A leucine on one of the target's helices stood out at this binding site: in the starting model, several nanobody side chains gathered around it, while an aspartate next door offered a negative charge. The target was an Smr/MutS family protein from an unclassified Acidocella, possibly just one domain of it.

Target sequence: ALEGAPAGLDKATWAKFRTQKIRAEARLDLHGHTATHAHAEVRRFLEAAHDLHMRCVEIITGQGEVIARELPHWLNAPGLRPLILAISHPHARNRGAVRVLLRRIRA

Starting nanobody (VHH): QVQLQESGGGLVQPGGSLRLSCAASGRTVSDYLNSWFRQAPGKEREFVAVALPDGSTAFYADSVQGRFTVSRDDAKNTVYLQMNSLKPEDTAVYYCAIGERRPGRPPKMYWGQGTQVTVSS

Predicted complex (target, then binder):
């Protein structure tokens, strides 16, 4: 699973990411989306972010239970997992925001 | 041969608007990722906006969300960035870039020369 300290990521990078020292370069807000449309938007967003060589992005699910509960499963799926180095919640009590650290594209 | 030429930059007061244009030759913009980046003095180049090839989906940097809109005119083979409610922190050189997706490899990026935007009273 992607949650928690990731295997293979150096400790300094993980610490910077977890404490938000790595800036999110783009943000996707899923408020008002159905779960089906949110899933498609997450896929498109992460693929575009990875293609543009972004290091870190943020996804806002809101406090609704469906999308917030499903997002980790979508990120773990075979189509997206290879793009992702780590995820974290920037606020421990606010599970409606997720930071995603992306795998770097070799130039 | 791909060439991208930005225009529309200039000096504007805070709260004002500008529209940047990026005229392309050698490639059809609707086939590519159409993106804008910017670089302020002393800072790294940063993402501003991207439109996907289908034209219906665009994503923005958090700092410009709700103020900037990317669009394109396929007949003119031109990408636009509409910038509203400009702030001094938007001052930068703005670059147009298009991305050619390649199977199993990073996209090939083509860059314009940049156009200066200065937001100052």

All structures and outcomes here were computed, with a structure prediction model judging each interface, and none was measured. Residues are numbered sequentially along each chain, not by an antibody scheme.

That leucine was the target's Leu52, covered by the binder's Phe37, Phe47 and Val50. The aspartate, target Asp51, formed a salt bridge with binder Arg101, and target Arg27 formed another with binder Asp62. The binder had its own Leu52, which rested on target Arg44. Each mutant was made from the current lead, initially the starting nanobody, and compared with it.

The first mutant, Ser35→Gly, removed a small CDR1 side chain that only grazed target Leu52. It came out behind in the prediction. The model could no longer place the nanobody with confidence, which so faint a contact does not explain. Perhaps the serine supported the binder's own structure.

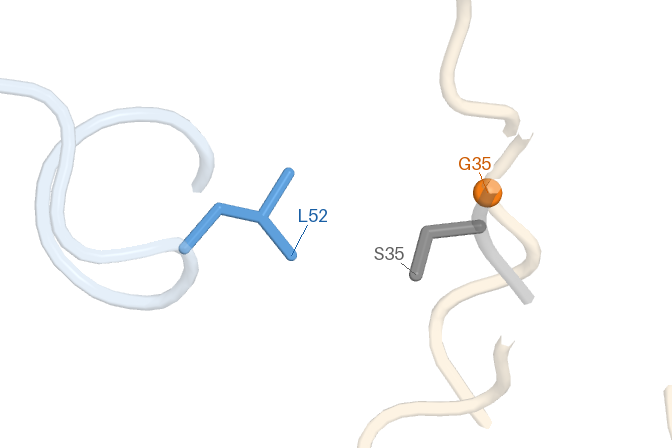
Ser35→Gly beside target Leu52, with the old side chain in gray, the new one in orange and the target's residues in blue. Only one of the repeated predictions is pictured each time, with dashes for its possible hydrogen bonds; some don't hold up in repeat predictions, and the text doesn't count them.

Ser35→Glu put a longer, charged side chain at the same edge of target Leu52. This mutant was far less likely to bind, by the model, and had no reliable docked arrangement. A carboxylate is costly to bury, and there may have been neither room nor a partner for it here.

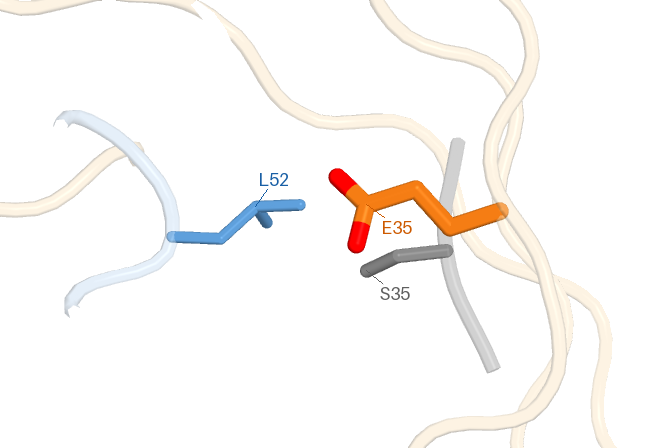
Ser35→Glu near target Leu52.

The next mutant combined Leu33→Ala in CDR1 with Phe59→Ser in CDR2. The leucine had leaned on target Asp51, and the phenylalanine had lain across target Leu28, Arg44, Phe45 and Ala48. Together the substitutions were predicted to weaken binding greatly. No dependable complex emerged. Losing the broadly engaged ring was the likelier cause, although this pair could not separate the two effects.

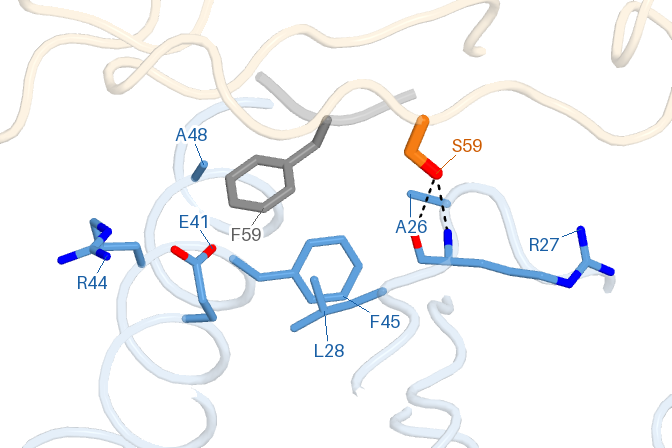
Phe59→Ser among target Leu28, Arg44, Phe45 and Ala48.

In CDR3, Gly99→Leu was made with Met109→Phe. The glycine had no consistent contact with the target, and the methionine only brushed target Leu52. The mutant came out ahead in the prediction and became the current lead. Leu99 now rested against target Asp51, and Phe109 against target Leu52 and His53. Both added nonpolar bulk where contact had been sparse, so fuller packing probably helped, though neither could take the credit alone.

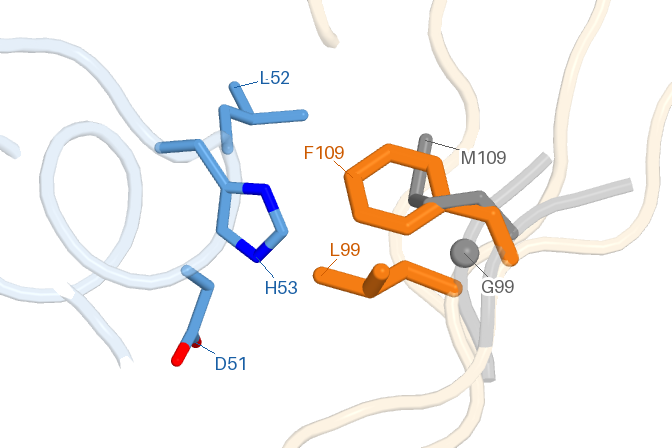
Gly99→Leu and Met109→Phe with target Asp51, Leu52 and His53.

Leu33→Ile and Thr57→Val changed the leucine lying on target Asp51 and a CDR2 threonine that scarcely reached target Glu41 and Arg44. The result was expected to be a weaker binder, and the lead stood. Ile33 nearly lost touch with Asp51, while Val57 pressed against Glu41 and Arg44. The isoleucine's earlier branching may have spoiled its fit, or the valine may have covered two charged groups without offering a hydrogen bond.

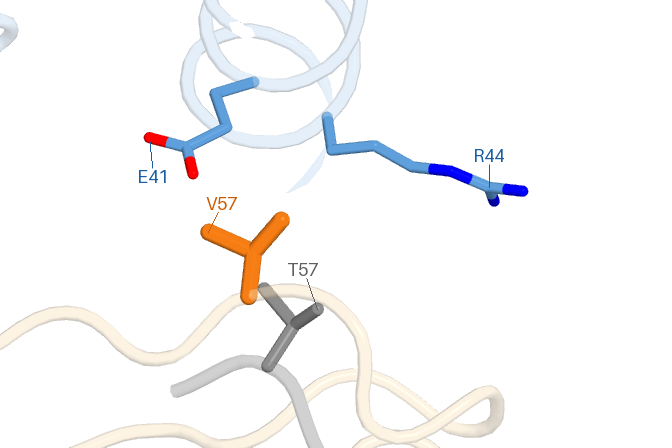
Thr57→Val next to target Glu41 and Arg44.

Another mutant paired the binder's Leu52→Gly with Pro107→Leu. That leucine had sat on target Arg44, and the CDR3 proline on target Asp51 and Ile105. This pair was expected to reduce affinity sharply. Gly52 made no lasting contact, and Leu107 kept only Asp51. Elsewhere, binder Leu33 reached target Ala48, Ser56 met target Arg44, and Thr57 hydrogen-bonded to target Glu41, but these gains did not compensate. Both substitutions freed the backbone, so looser loops may have added to the cost of lost packing.

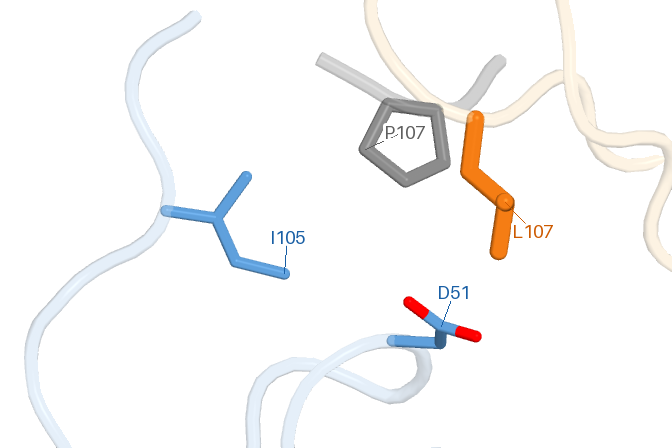
Pro107→Leu with target Asp51 and Ile105.

Phe59→Thr altered only the ring that spanned target Leu28, Arg44, Phe45 and Ala48. The prediction put this mutant far behind the lead, with no well-defined position on the target. A short, polar side chain presumably could not cover that largely hydrophobic patch. The result also suggested that losing the ring could have been enough to account for the earlier mutant containing Ser59.

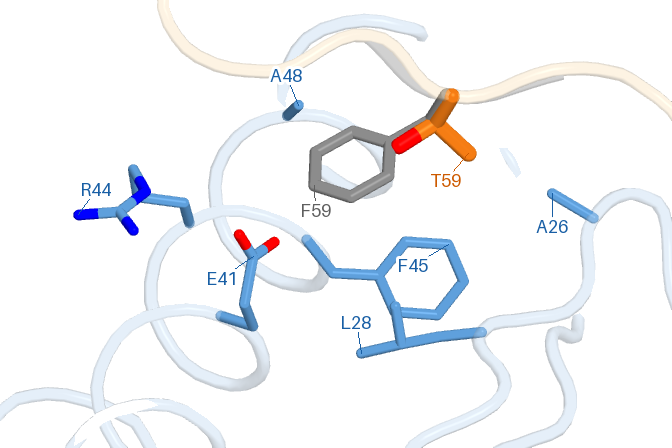
Phe59→Thr, laid onto the earlier design's pose, with target Leu28, Arg44, Phe45 and Ala48.

Thr57→Asp came with Pro106→Phe. The threonine lay at the fringe of target Glu41 and Arg44, and in the current lead the proline touched target Ile105 and Ala107. By the model, the mutant was less likely to bind. Asp57 formed a salt bridge with Arg44 but also sat close to the like charge of Glu41. Phe106 added target Arg106 to the proline's contacts, while binder Phe59 slipped off target Ala48. Repulsion may have offset the salt bridge, a common hazard when opposite charges sit side by side on a target.

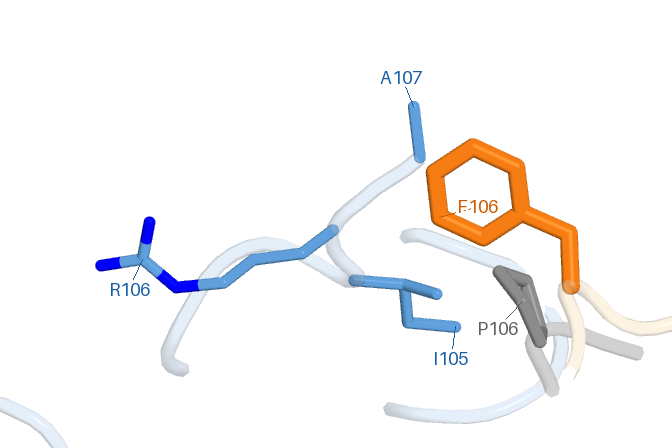
Pro106→Phe against target Ile105, Arg106 and Ala107.

Pro106→Glu and Pro107→Lys replaced both CDR3 prolines, the first in contact with target Ile105 and Ala107, the second with target Asp51 and Ile105. The substitutions were predicted to weaken binding. Glu106 had no steady hold on the target. Lys107 engaged Asp51 closely, with packing, a salt bridge and a hydrogen bond to its backbone. Those interactions apparently did not repay the lost contact with the target's tail, or the rigidity that prolines give a loop.

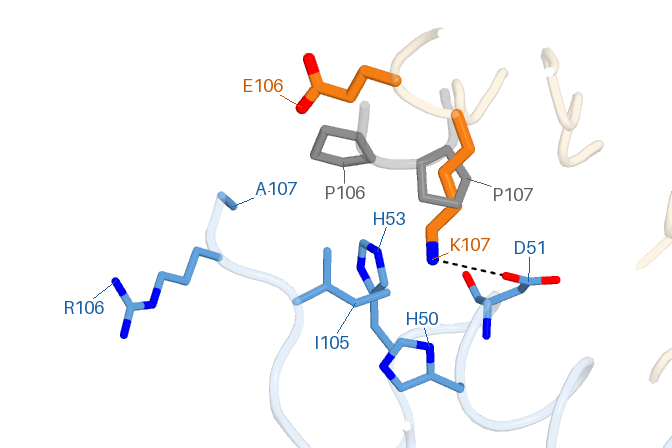
Pro106→Glu and Pro107→Lys near target Asp51, Ile105 and Ala107.

Ser35→Leu offered a hydrophobic replacement for the serine that just reached target Leu52. It was expected to be a much weaker binder. Leu35 did pack against that leucine, and binder Tyr60 gained a backbone-to-backbone hydrogen bond with target Arg27. However, binder Asp62 no longer packed against Arg27, and Pro106 left target Ala107. The extra bulk may have nudged the whole nanobody out of place. With glycine and glutamate also disfavored, this position seemed to suit a small side chain, but not the absence of one.

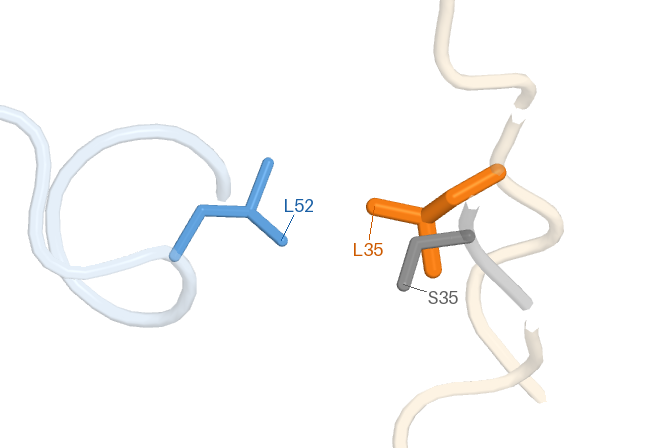
Ser35→Leu beside target Leu52.

Leu33→Lys changed the nonpolar residue resting on target Asp51. This substitution was expected to enhance affinity, and the mutant took over as the current lead. Lys33 formed a salt bridge with Asp51 and packed against target Ala48. Lysine probably suited the spot because its hydrocarbon stem could lie along the helix while its charged tip met the carboxylate. Since nothing else was changed, the predicted gain belonged to this substitution.

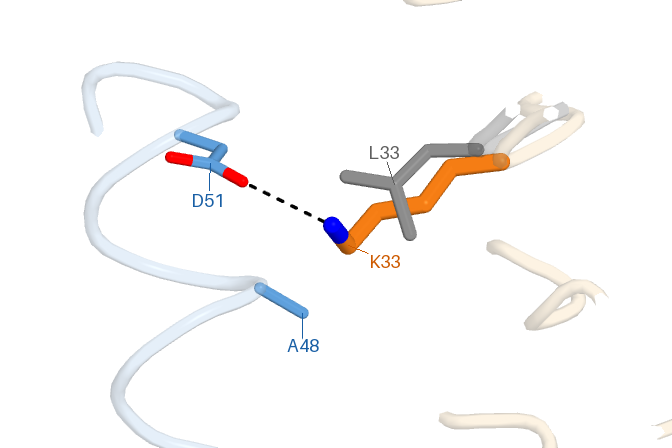
Leu33→Lys with target Ala48 and Asp51.

In CDR2, the binder's Leu52→Thr was combined with Thr57→Ser. The leucine had packed on target Arg44, and the threonine had made only glancing contact with target Glu41 and Arg44. The pair was predicted to strengthen binding, so both were carried into a new lead. Thr52 preserved the contact with Arg44, and Ser57 hydrogen-bonded to both charged residues. A hydroxyl can donate to a carboxylate and accept from an arginine, and the smaller side chains may have let it settle between them. Their separate contributions remained unknown.

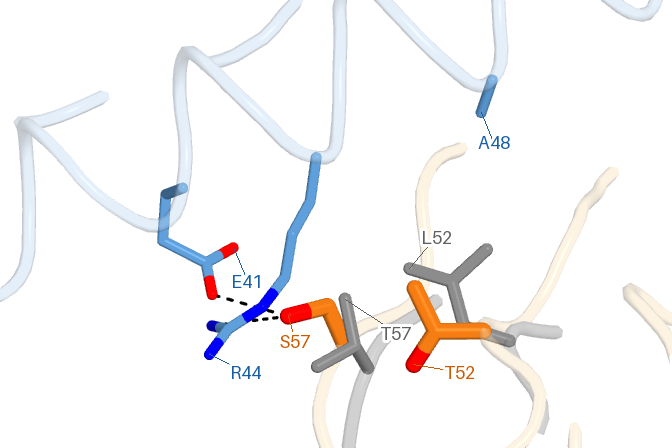
The binder's Leu52→Thr and Thr57→Ser near target Glu41, Arg44 and Ala48.

Phe59→Met and Phe109→Gln exchanged two rings, one then lying on target Leu28, Arg44 and Phe45, the other on target Leu52 and His53. This mutant fell far behind in the prediction, and the model found no convincing way to dock it. Flexible side chains were probably poor stand-ins for flat, rigid ones, although the loss could not be divided between the positions.

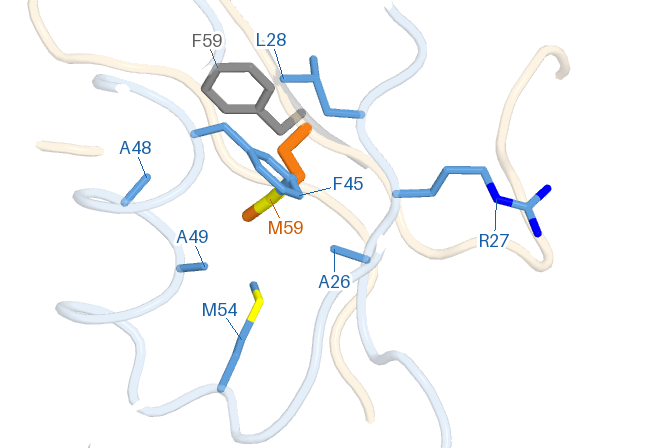
Phe59→Met near target Leu28, Phe45 and Ala48.

Pro107→Arg was tested with Phe109→Tyr. In the current lead, the proline touched target Asp51, and the phenylalanine touched target Leu52 and His53. The model rated the mutant less likely to bind. Arg107 packed against Asp51 and target Ile105 without forming a salt bridge, and Tyr109 kept Leu52 but lost His53. Binder Leu99 also came away from target Leu52, and Pro106 from target Ile105 and Ala107. Either substitution may have shifted CDR3 as a whole.

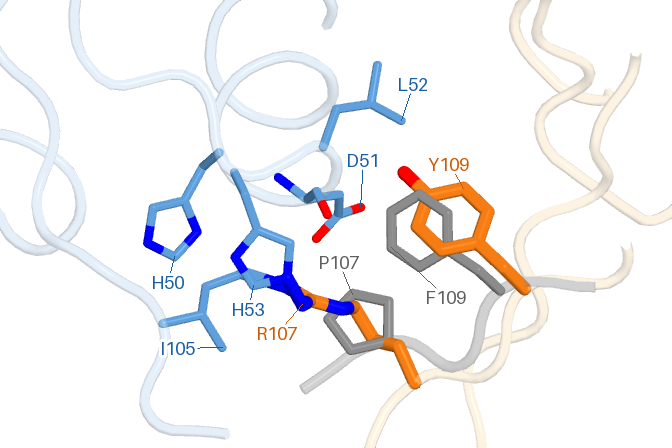
Pro107→Arg and Phe109→Tyr with target Asp51, Leu52, His53 and Ile105.

Lys33→Arg and Pro106→Ile replaced the lysine that met target Ala48 and Asp51 and the proline that met target Ile105 and Ala107. Affinity was expected to drop, and the lead was kept. Both new residues retained their predecessors' contacts, including the salt bridge, but binder Phe109 lost target His53. The local contacts explained little, though removing the proline may have subtly reshaped CDR3.

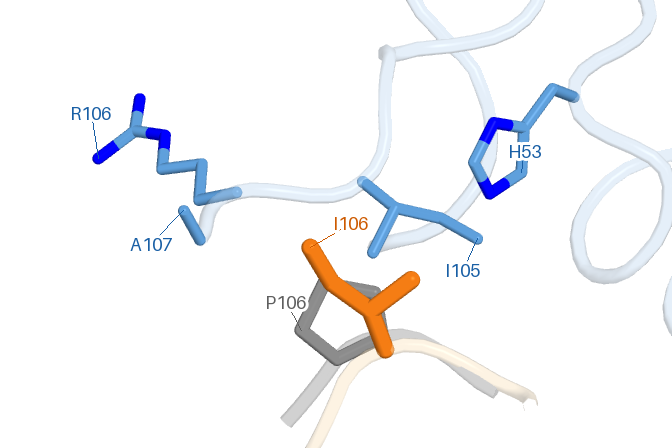
Pro106→Ile near target His53, Ile105 and Ala107.

Ser57→Gly took away the side chain that hydrogen-bonded to target Glu41 and Arg44. It was predicted to weaken binding severely, and the nanobody's placement became uncertain. This single substitution supported a real role for the serine in the model, though glycine's flexibility could have mattered along with the missing hydroxyl.

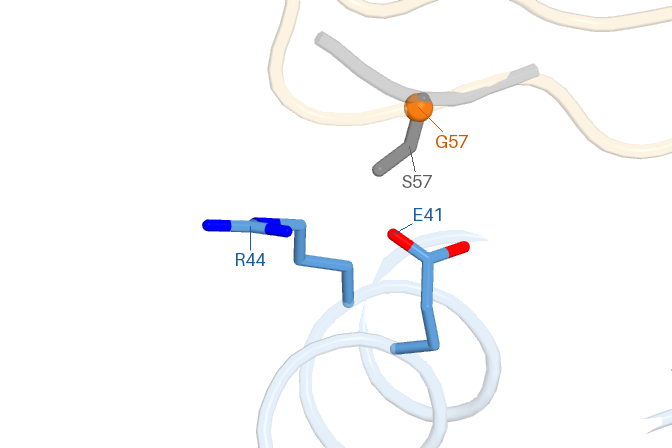
Ser57→Gly, laid onto the earlier design's pose, with target Glu41 and Arg44.

The best design overall therefore carried Leu33→Lys, Leu52→Thr, Thr57→Ser, Gly99→Leu and Met109→Phe. It came out far ahead of the starting nanobody in the prediction, with a confidently modelled interface.

Final nanobody: QVQLQESGGGLVQPGGSLRLSCAASGRTVSDYKNSWFRQAPGKEREFVAVATPDGSSAFYADSVQGRFTVSRDDAKNTVYLQMNSLKPEDTAVYYCAILERRPGRPPKFYWGQGTQVTVSS

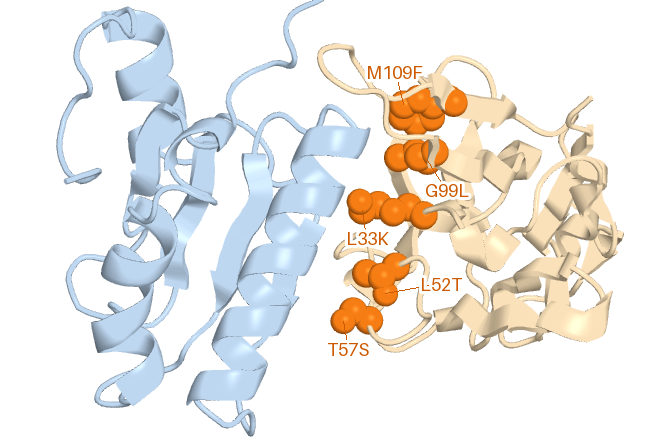
The whole final complex, with the target in pale blue, the binder in pale orange and the side chains that differ from the start as orange spheres.

For this target, the predictions favored nonpolar cover over two patches. Target Leu52 was enclosed by binder Phe37, Phe47, Val50, Leu99 and Phe109, with the last also reaching target His53. The patch around target Leu28, Arg44 and Phe45 favored phenylalanine at binder position 59, and every mutant without it fared much worse.

Around those patches, the predictions favored matched polar partners. Target Asp51 took positive charges from binder Lys33 and Arg101, and target Arg27 kept its salt bridge with binder Asp62. The target's Glu41 and Arg44 were best served by a small, neutral hydroxyl at binder position 57, accompanied by Thr52.

The predictions argued against bulk, negative charge or glycine at binder position 35, and against glycine at 57. With less certainty, since these came only in pairs, they also disfavored valine or aspartate at 57 and the loss of either proline at 106 and 107. An added contact or salt bridge was often not enough when it came at the expense of the surrounding fit.